Minibinder substitutions against an intradiol ring-cleavage dioxygenase domain

The surface this binder covers is made mostly of loops, with aromatic, polar and charged side chains mixed along them. It belongs to an intradiol ring-cleavage dioxygenase domain-containing protein from the Bacteroidota/Chlorobiota group. Nothing is measured in a lab: the structures are modelled, and each effect is judged by computation.

Target sequence: MSITESQDLPPSGKPPAAISWMTKLVSDDEAGEPLIVTGTVYAPDGKKPLEGVVMYVYQTDASGVYNRTDRSWQRPRLRGWVKTDAGGRYEIHTIKPGSYPGSKNPAHIHATVTLPGGVERWIDEFLFDGDPFLSEMDRAQANEGDFSNVMRIHRGVDGILRCVRNIKLNAK

Starting binder, 63 residues: MKLIPAILDYEGGKLPADPYLWKDDDGKLHARDTYTGKTYELTEEQINYLKKEYPELYEEVVK

In silico complex, binder last:
């Protein structure tokens, strides 16, 4: 029996040929609270922004469901890719995901990163500060400076939720 | 042995939402929960749930 590193990859499929620094995971008709997630991806030193990093993200809908309508299992319905710009920035327009129904798992957005010429790798999920299902460890990480995966939520005057996550590669 | 990644709608007491699934050399089915990292053999109830709710995935796993 042999297990390879490819078994750790998310079921993402082939990325689009053209990937922008900004993506929208949902149509305007998607139920839920509009959410914009922004941030900058940094080298391991936490200082140098990295251009050209491809990030794949996916999430449940507002009800905590990936694919309810057709019982698909191959790919999540709400997914997309961004590629960081010259300043290392990315921006994701979506809705706040729901927790899995009947679970105690916090609401989350899954993500991988791929450096130019590199291999796709998981990063910690995007998590939301104040979520009642955060573990004790996750709550502690909300206070650990600039690179926490537990994001504070700010509702703008336009009613849109905004979160920031700066990412330091090789953190964790 | 071939590990099949899947995205499932979570239902408590069934399968994880983001499992890897496979059949071992003895024909037994297993899951790895990508959130916890834990690997376990599927129960009869879990196998029946997979057959009923995700039949094409089941066929891919047992292939």

Each step applies its substitutions to the incumbent, the best binder up to that point, and is compared with it.

1. E11V + Y35L is expected to enhance affinity, and the variant becomes the incumbent. Both binder positions are in loops. Tyr35 only grazes the target's Asn105 and Pro106, whereas Leu35 packs against target Asn105, His108, His110 and Glu125. Val11 gives up a salt bridge to target Arg71 and just brushes Val65 and Pro101. Binder Ala17 and Asp18 gain packing on target Tyr66, while several contacts near the binder's N-terminus lapse. The compact leucine may fit better than a ring, but neither substitution is tried alone.

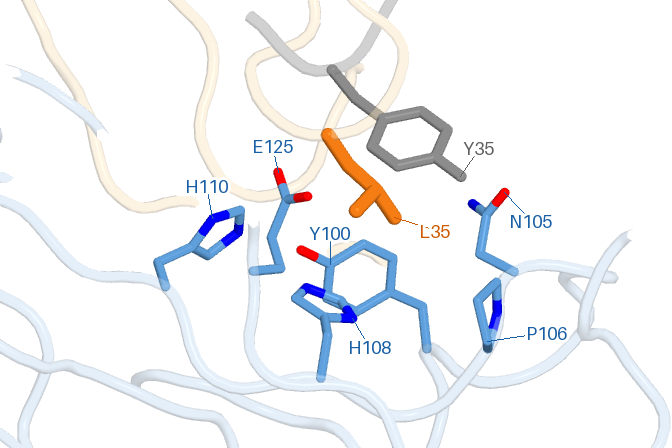
Y35L near target Asn105, His108, His110 and Glu125, with the old side chain gray, the new one orange and target residues blue. Only one of the repeated predictions is pictured each time, with dashes for its possible hydrogen bonds; the description keeps to bonds found in a majority of the models.

2. With G12P, affinity is expected to rise, and the proline is carried forward. Gly12, in a binder loop, has no lasting contact, while Pro12 rests against target Gly102. Proline also restricts the backbone, so it may help hold the loop in a suitable shape.

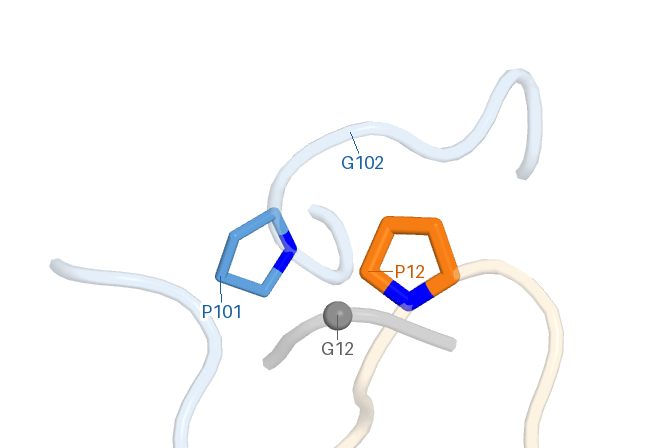
G12P beside target Pro101 and Gly102.

3. L35K is expected to reduce affinity, so Leu35 stays. The binder's lysine keeps contact with target Asn105 and forms a salt bridge with Glu125, but loses the packing on His108 and His110. An exposed ion pair competes with water, and it apparently cannot replace a branched nonpolar side chain against the histidines.

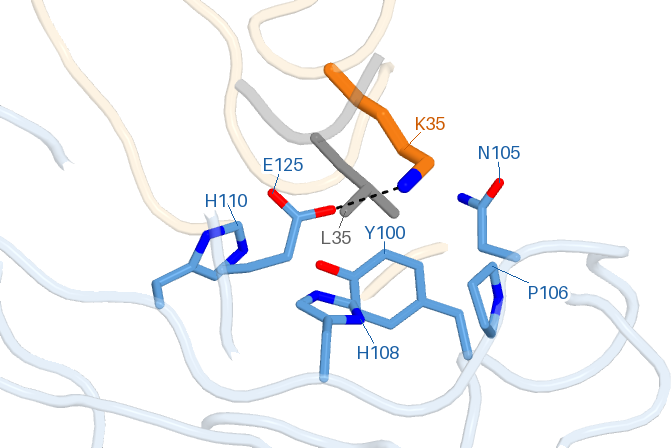
L35K near target Asn105, His108, His110 and Glu125.

4. V62T is expected to leave affinity about unchanged and is not adopted. The position lies in the binder's second helix, where neither valine nor the similarly shaped threonine makes steady contact with the target.

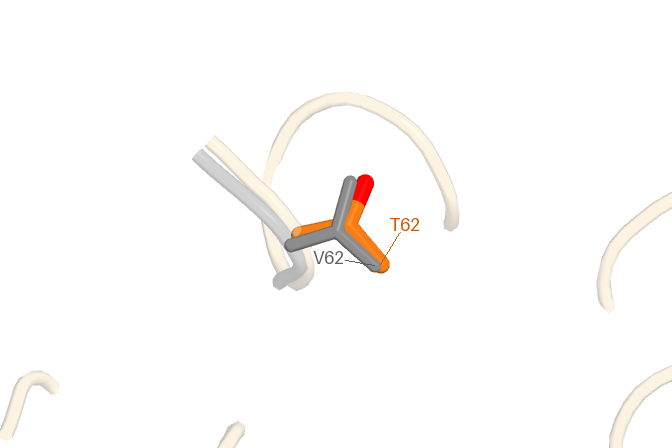
V62T, with no target residue close enough to draw.

5. Lower affinity is expected from L8M, and the incumbent stands. Leu8, in a binder loop, lightly touches target Tyr66 and Trp73, and Met8 brushes only Tyr66. So small a difference explains little, though the more flexible methionine may support the loop less well.

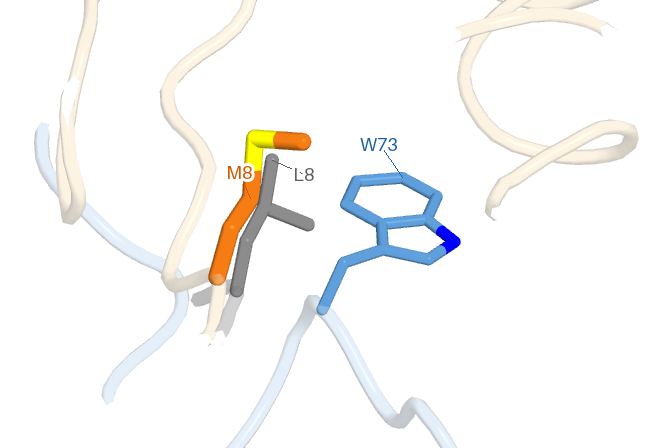
L8M beside target Trp73.

6. D9N is expected to reduce affinity and is dropped. The binder's Asp9 packs on target Val65 and hydrogen-bonds to the backbone of Tyr66 and Asn67. Asn9 does the same, so the contacts alone do not account for the result. Charge may matter, since a carboxylate is a stronger acceptor for backbone NH groups than an amide, and the target's Arg68 and Arg71 are nearby.

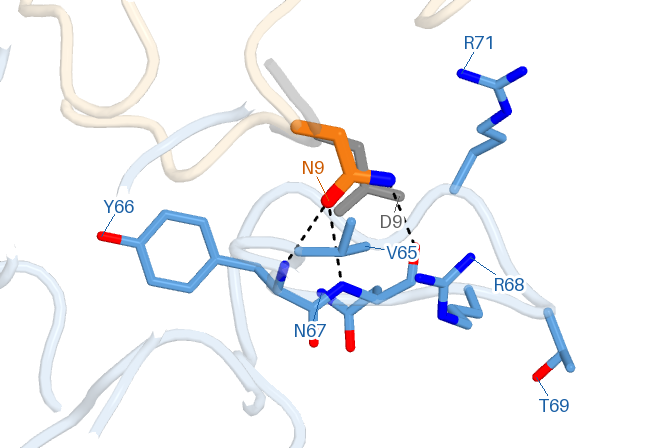
D9N beside target Val65, Tyr66, Asn67, Arg68 and Arg71.

7. For D9P + E56K, a large loss of affinity is expected, and neither is kept. The variant cannot be placed reliably on the target. Proline has no side-chain group to make binder Asp9's hydrogen bonds, while Lys56 reverses a charge in the second helix that only skims target Trp73. Step 6 makes position 9 the likelier cause, without proving it.

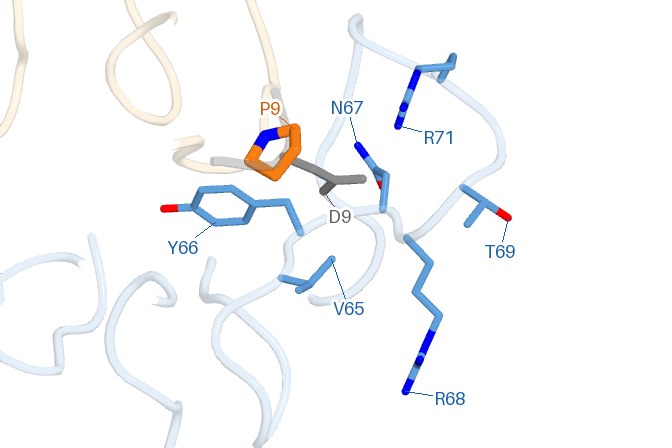
D9P, laid onto the earlier design's pose, near target Val65, Tyr66 and Asn67.

8. Y20F + Y54R is expected to reduce affinity sharply, leaving the incumbent in place. Tyr20, on the binder's first strand, packs on target Asp8 and Trp122 and hydrogen-bonds to Trp122. Binder Tyr54, in a loop, lies against target Trp73. The pair removes a hydroxyl from one site and an aromatic ring from the other, and no dependable complex emerges. Either loss could be responsible.

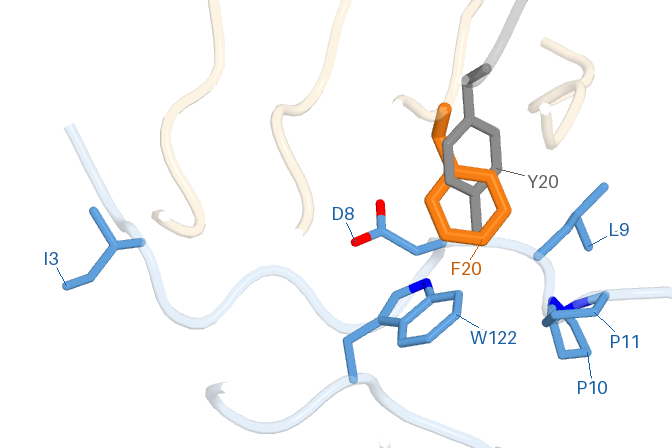
Y20F near target Asp8, Leu9 and Trp122.

9. A17W + R32Y is expected to lower affinity greatly and is discarded. The binder's small loop residue Ala17 sits against target Tyr66 and Tyr100, where tryptophan may not fit. Arg32, on the binder's second strand, has no steady contact in this incumbent. With the binding arrangement now uncertain, crowding is only a guess, and the tyrosine may contribute too.

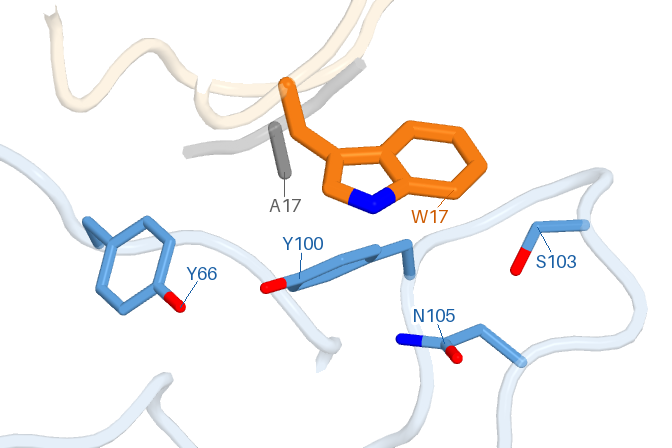
A17W near target Tyr66, Tyr100, Ser103 and Asn105.

10. Y54S is expected to reduce affinity severely, so Tyr54 remains. Serine is too small to reproduce the binder ring's packing on target Trp73, and the variant has no trustworthy position on the target. This site probably needs a broad aromatic face, which would also fit the result with arginine in step 8.

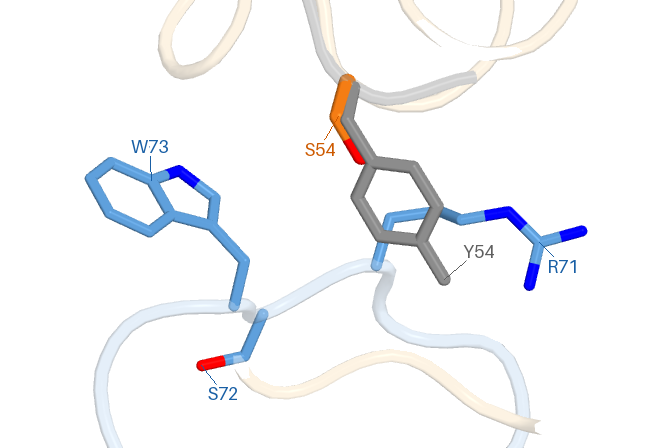
Y54S, laid onto the earlier design's pose, near target Arg71, Ser72 and Trp73.

11. Affinity is expected to fall with P5I, which is not retained. Pro5, in the binder's opening loop, packs on target Leu9. Ile5 merely grazes Leu9, Pro11, Trp73 and Trp122. Binder Ile7, Ala17 and Leu35 also lose packing on target Arg75, Tyr66 and His110 respectively, suggesting that the rigid proline helps seat other parts of the interface.

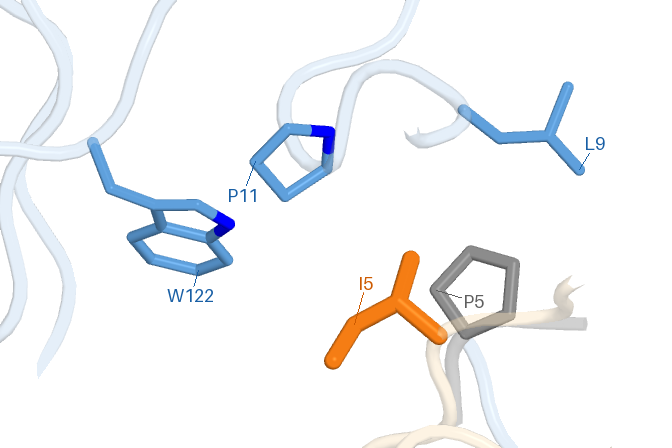
P5I near target Leu9, Pro11 and Trp122.

12. M1L + R32I is expected to cut affinity substantially, and the incumbent holds. Binder Met1's faint touch on target Gln7 disappears, while Ile32 gains packing on target Ile3. Elsewhere, binder Tyr20 exchanges packing on target Asp8 for Leu9, Ile7 loses target Arg75, and Thr34 loses target Trp122. These losses may outweigh the new nonpolar contact, but they cannot be assigned to either substitution.

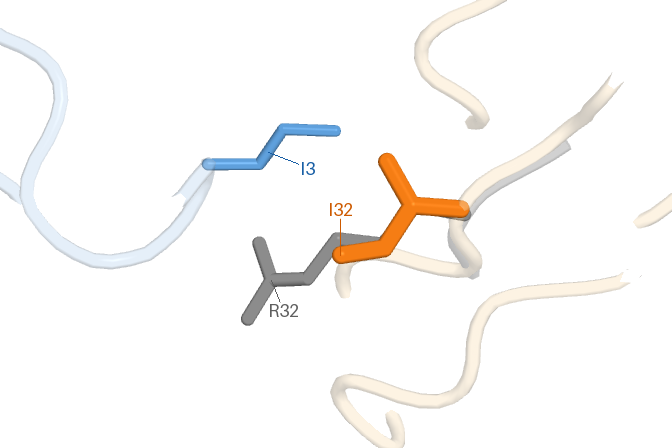
R32I beside target Ile3.

13. D33E is expected to enhance affinity and yields a new incumbent. Neither acid, on the binder's second strand, steadily touches the target. Binder Ile7, Asp9 and Tyr10 gain packing on target Trp73, Tyr66 and Gly102 respectively. Binder Pro12, Ala17 and Asp18 lose packing on target Gly102, Tyr66 and His110. The effect seems indirect, and this exchange of contacts does not clearly explain it.

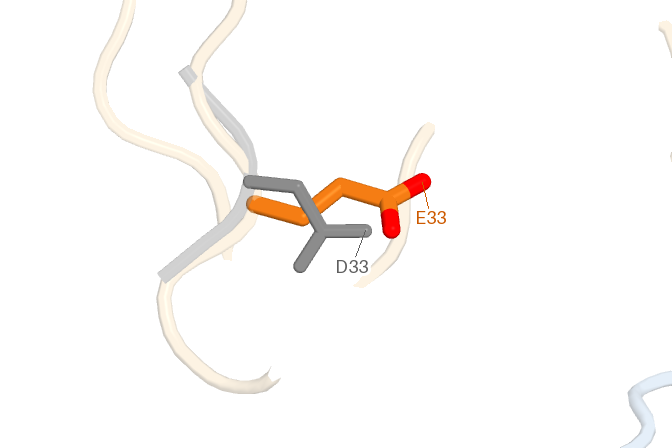
D33E, with no target residue close enough to draw.

14. A steep drop in affinity is expected for D18N + L57F, so both are set aside. Asp18, in a binder loop, hydrogen-bonds to target Tyr58, Tyr66 and His110, and Leu57, in the second helix, packs on target Trp73. The binder shifts, neither replacement holds a contact, and its Ile7 loses target Trp73 and Arg75. The amide may be a poorer partner for those side chains, or the phenyl ring may disturb the fit.

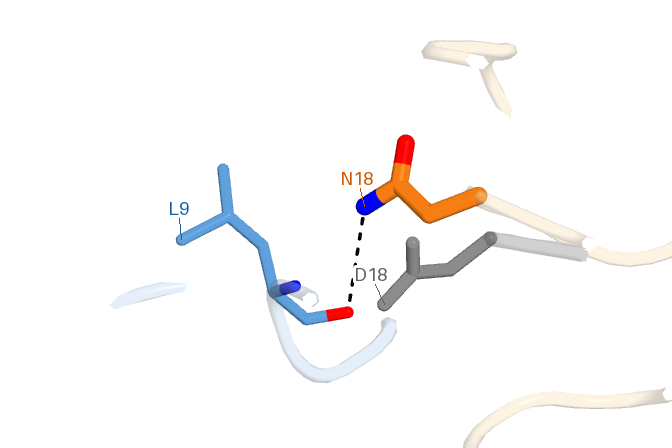
D18N near target Leu9, with the old binder laid onto the new pose.

15. D18W is expected to reduce affinity by a wide margin, and Asp18 is kept. No bound arrangement is predicted with confidence. A bulky indole cannot mimic the binder carboxylate's hydrogen bonds to target Tyr58, Tyr66 and His110. Although ringed by aromatics, this site appears to call for a small, charged acceptor.

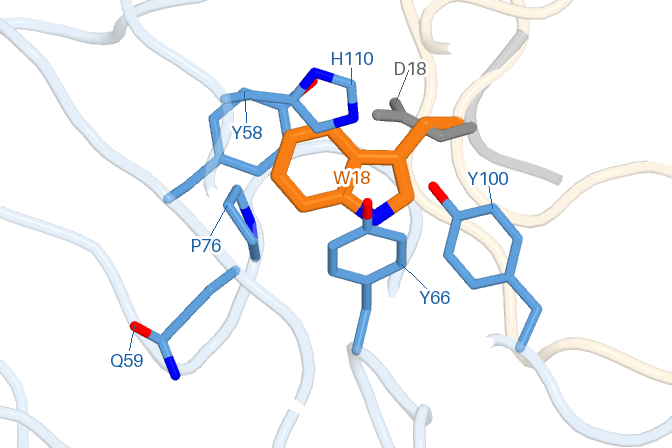
D18W, laid onto the earlier design's pose, near target Tyr58, Tyr66 and His110.

16. With D9F, affinity is expected to decline heavily, and the incumbent is unchanged. Phe9 keeps none of binder Asp9's packing or its hydrogen bonds to the backbone of target Tyr66 and Asn67. Binder Tyr10 picks up target Pro101, but Ile7 loses its packing on target Trp73 and Arg75. Together with steps 6 and 7, this suggests that the carboxylate anchors the loop.

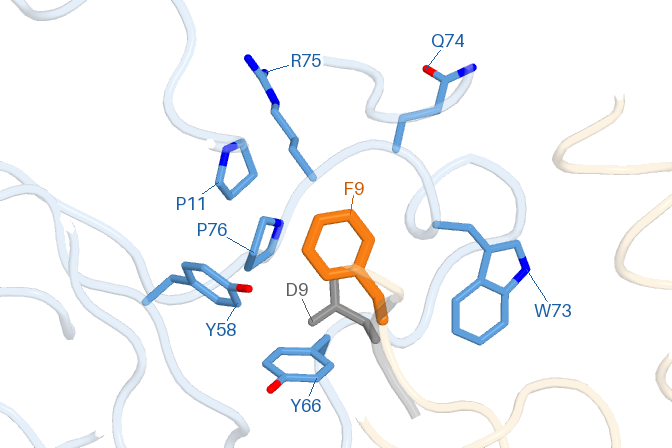
D9F near target Tyr58, Tyr66 and Trp73, with the old binder laid onto the new pose.

17. A17S + L57F is expected to reduce affinity considerably and is not taken up. Binder Ser17 still packs on target Tyr100 and Phe57 on target Trp73, and binder Ala6 and Pro12 even gain contacts, so the contacts leave the decline unexplained. L57F is shared with step 14, which casts suspicion on it, but it is never tested alone.

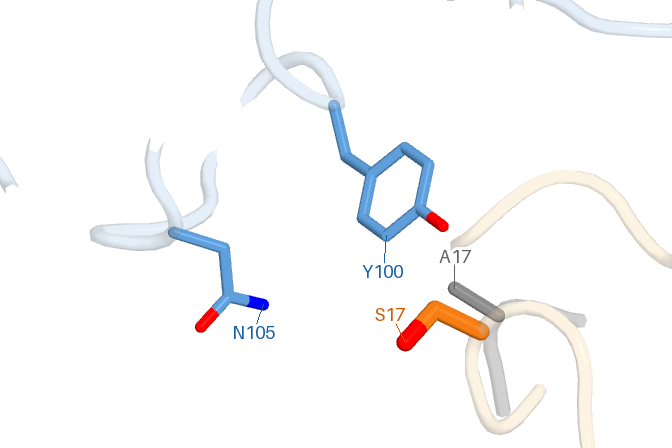
A17S beside target Tyr100 and Asn105.

The best design overall comes from step 13 and carries E11V + G12P + D33E + Y35L. Its interface is confidently modelled, and it is expected to bind far more strongly than the starting binder.

Final binder: MKLIPAILDYVPGKLPADPYLWKDDDGKLHARETLTGKTYELTEEQINYLKKEYPELYEEVVK

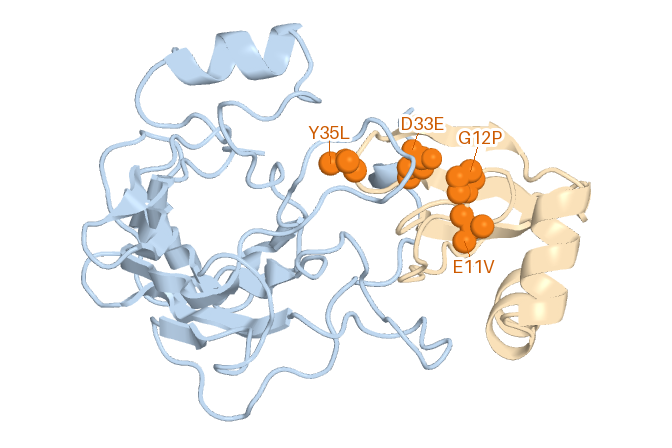
The final complex, with the target pale blue, the binder pale orange and side chains that differ from the start as orange spheres.

The predictions favor a binder with two aspartate anchors: Asp9 against the backbone of target Tyr66 and Asn67, and Asp18 among target Tyr58, Tyr66 and His110. Around target Trp73 they favor aromatic and nonpolar cover from binder Tyr54, Leu57 and Ile7. That isoleucine, never varied, also forms a backbone hydrogen bond with Trp73. The target patch of Asn105, His108 and Glu125 suits a compact nonpolar residue such as binder Leu35.

The favored design also keeps prolines at binder positions 5 and 12, Leu8 and Glu33. Its small Ala17 lies against target Tyr100, Tyr20 against target Trp122, and Arg32 salt-bridges to target Asp8, though these three are only varied in pairs. The predictions argue against neutralizing either aspartate or replacing it with a bulky ring, shrinking Tyr54, or trading Leu35's packing for a salt bridge.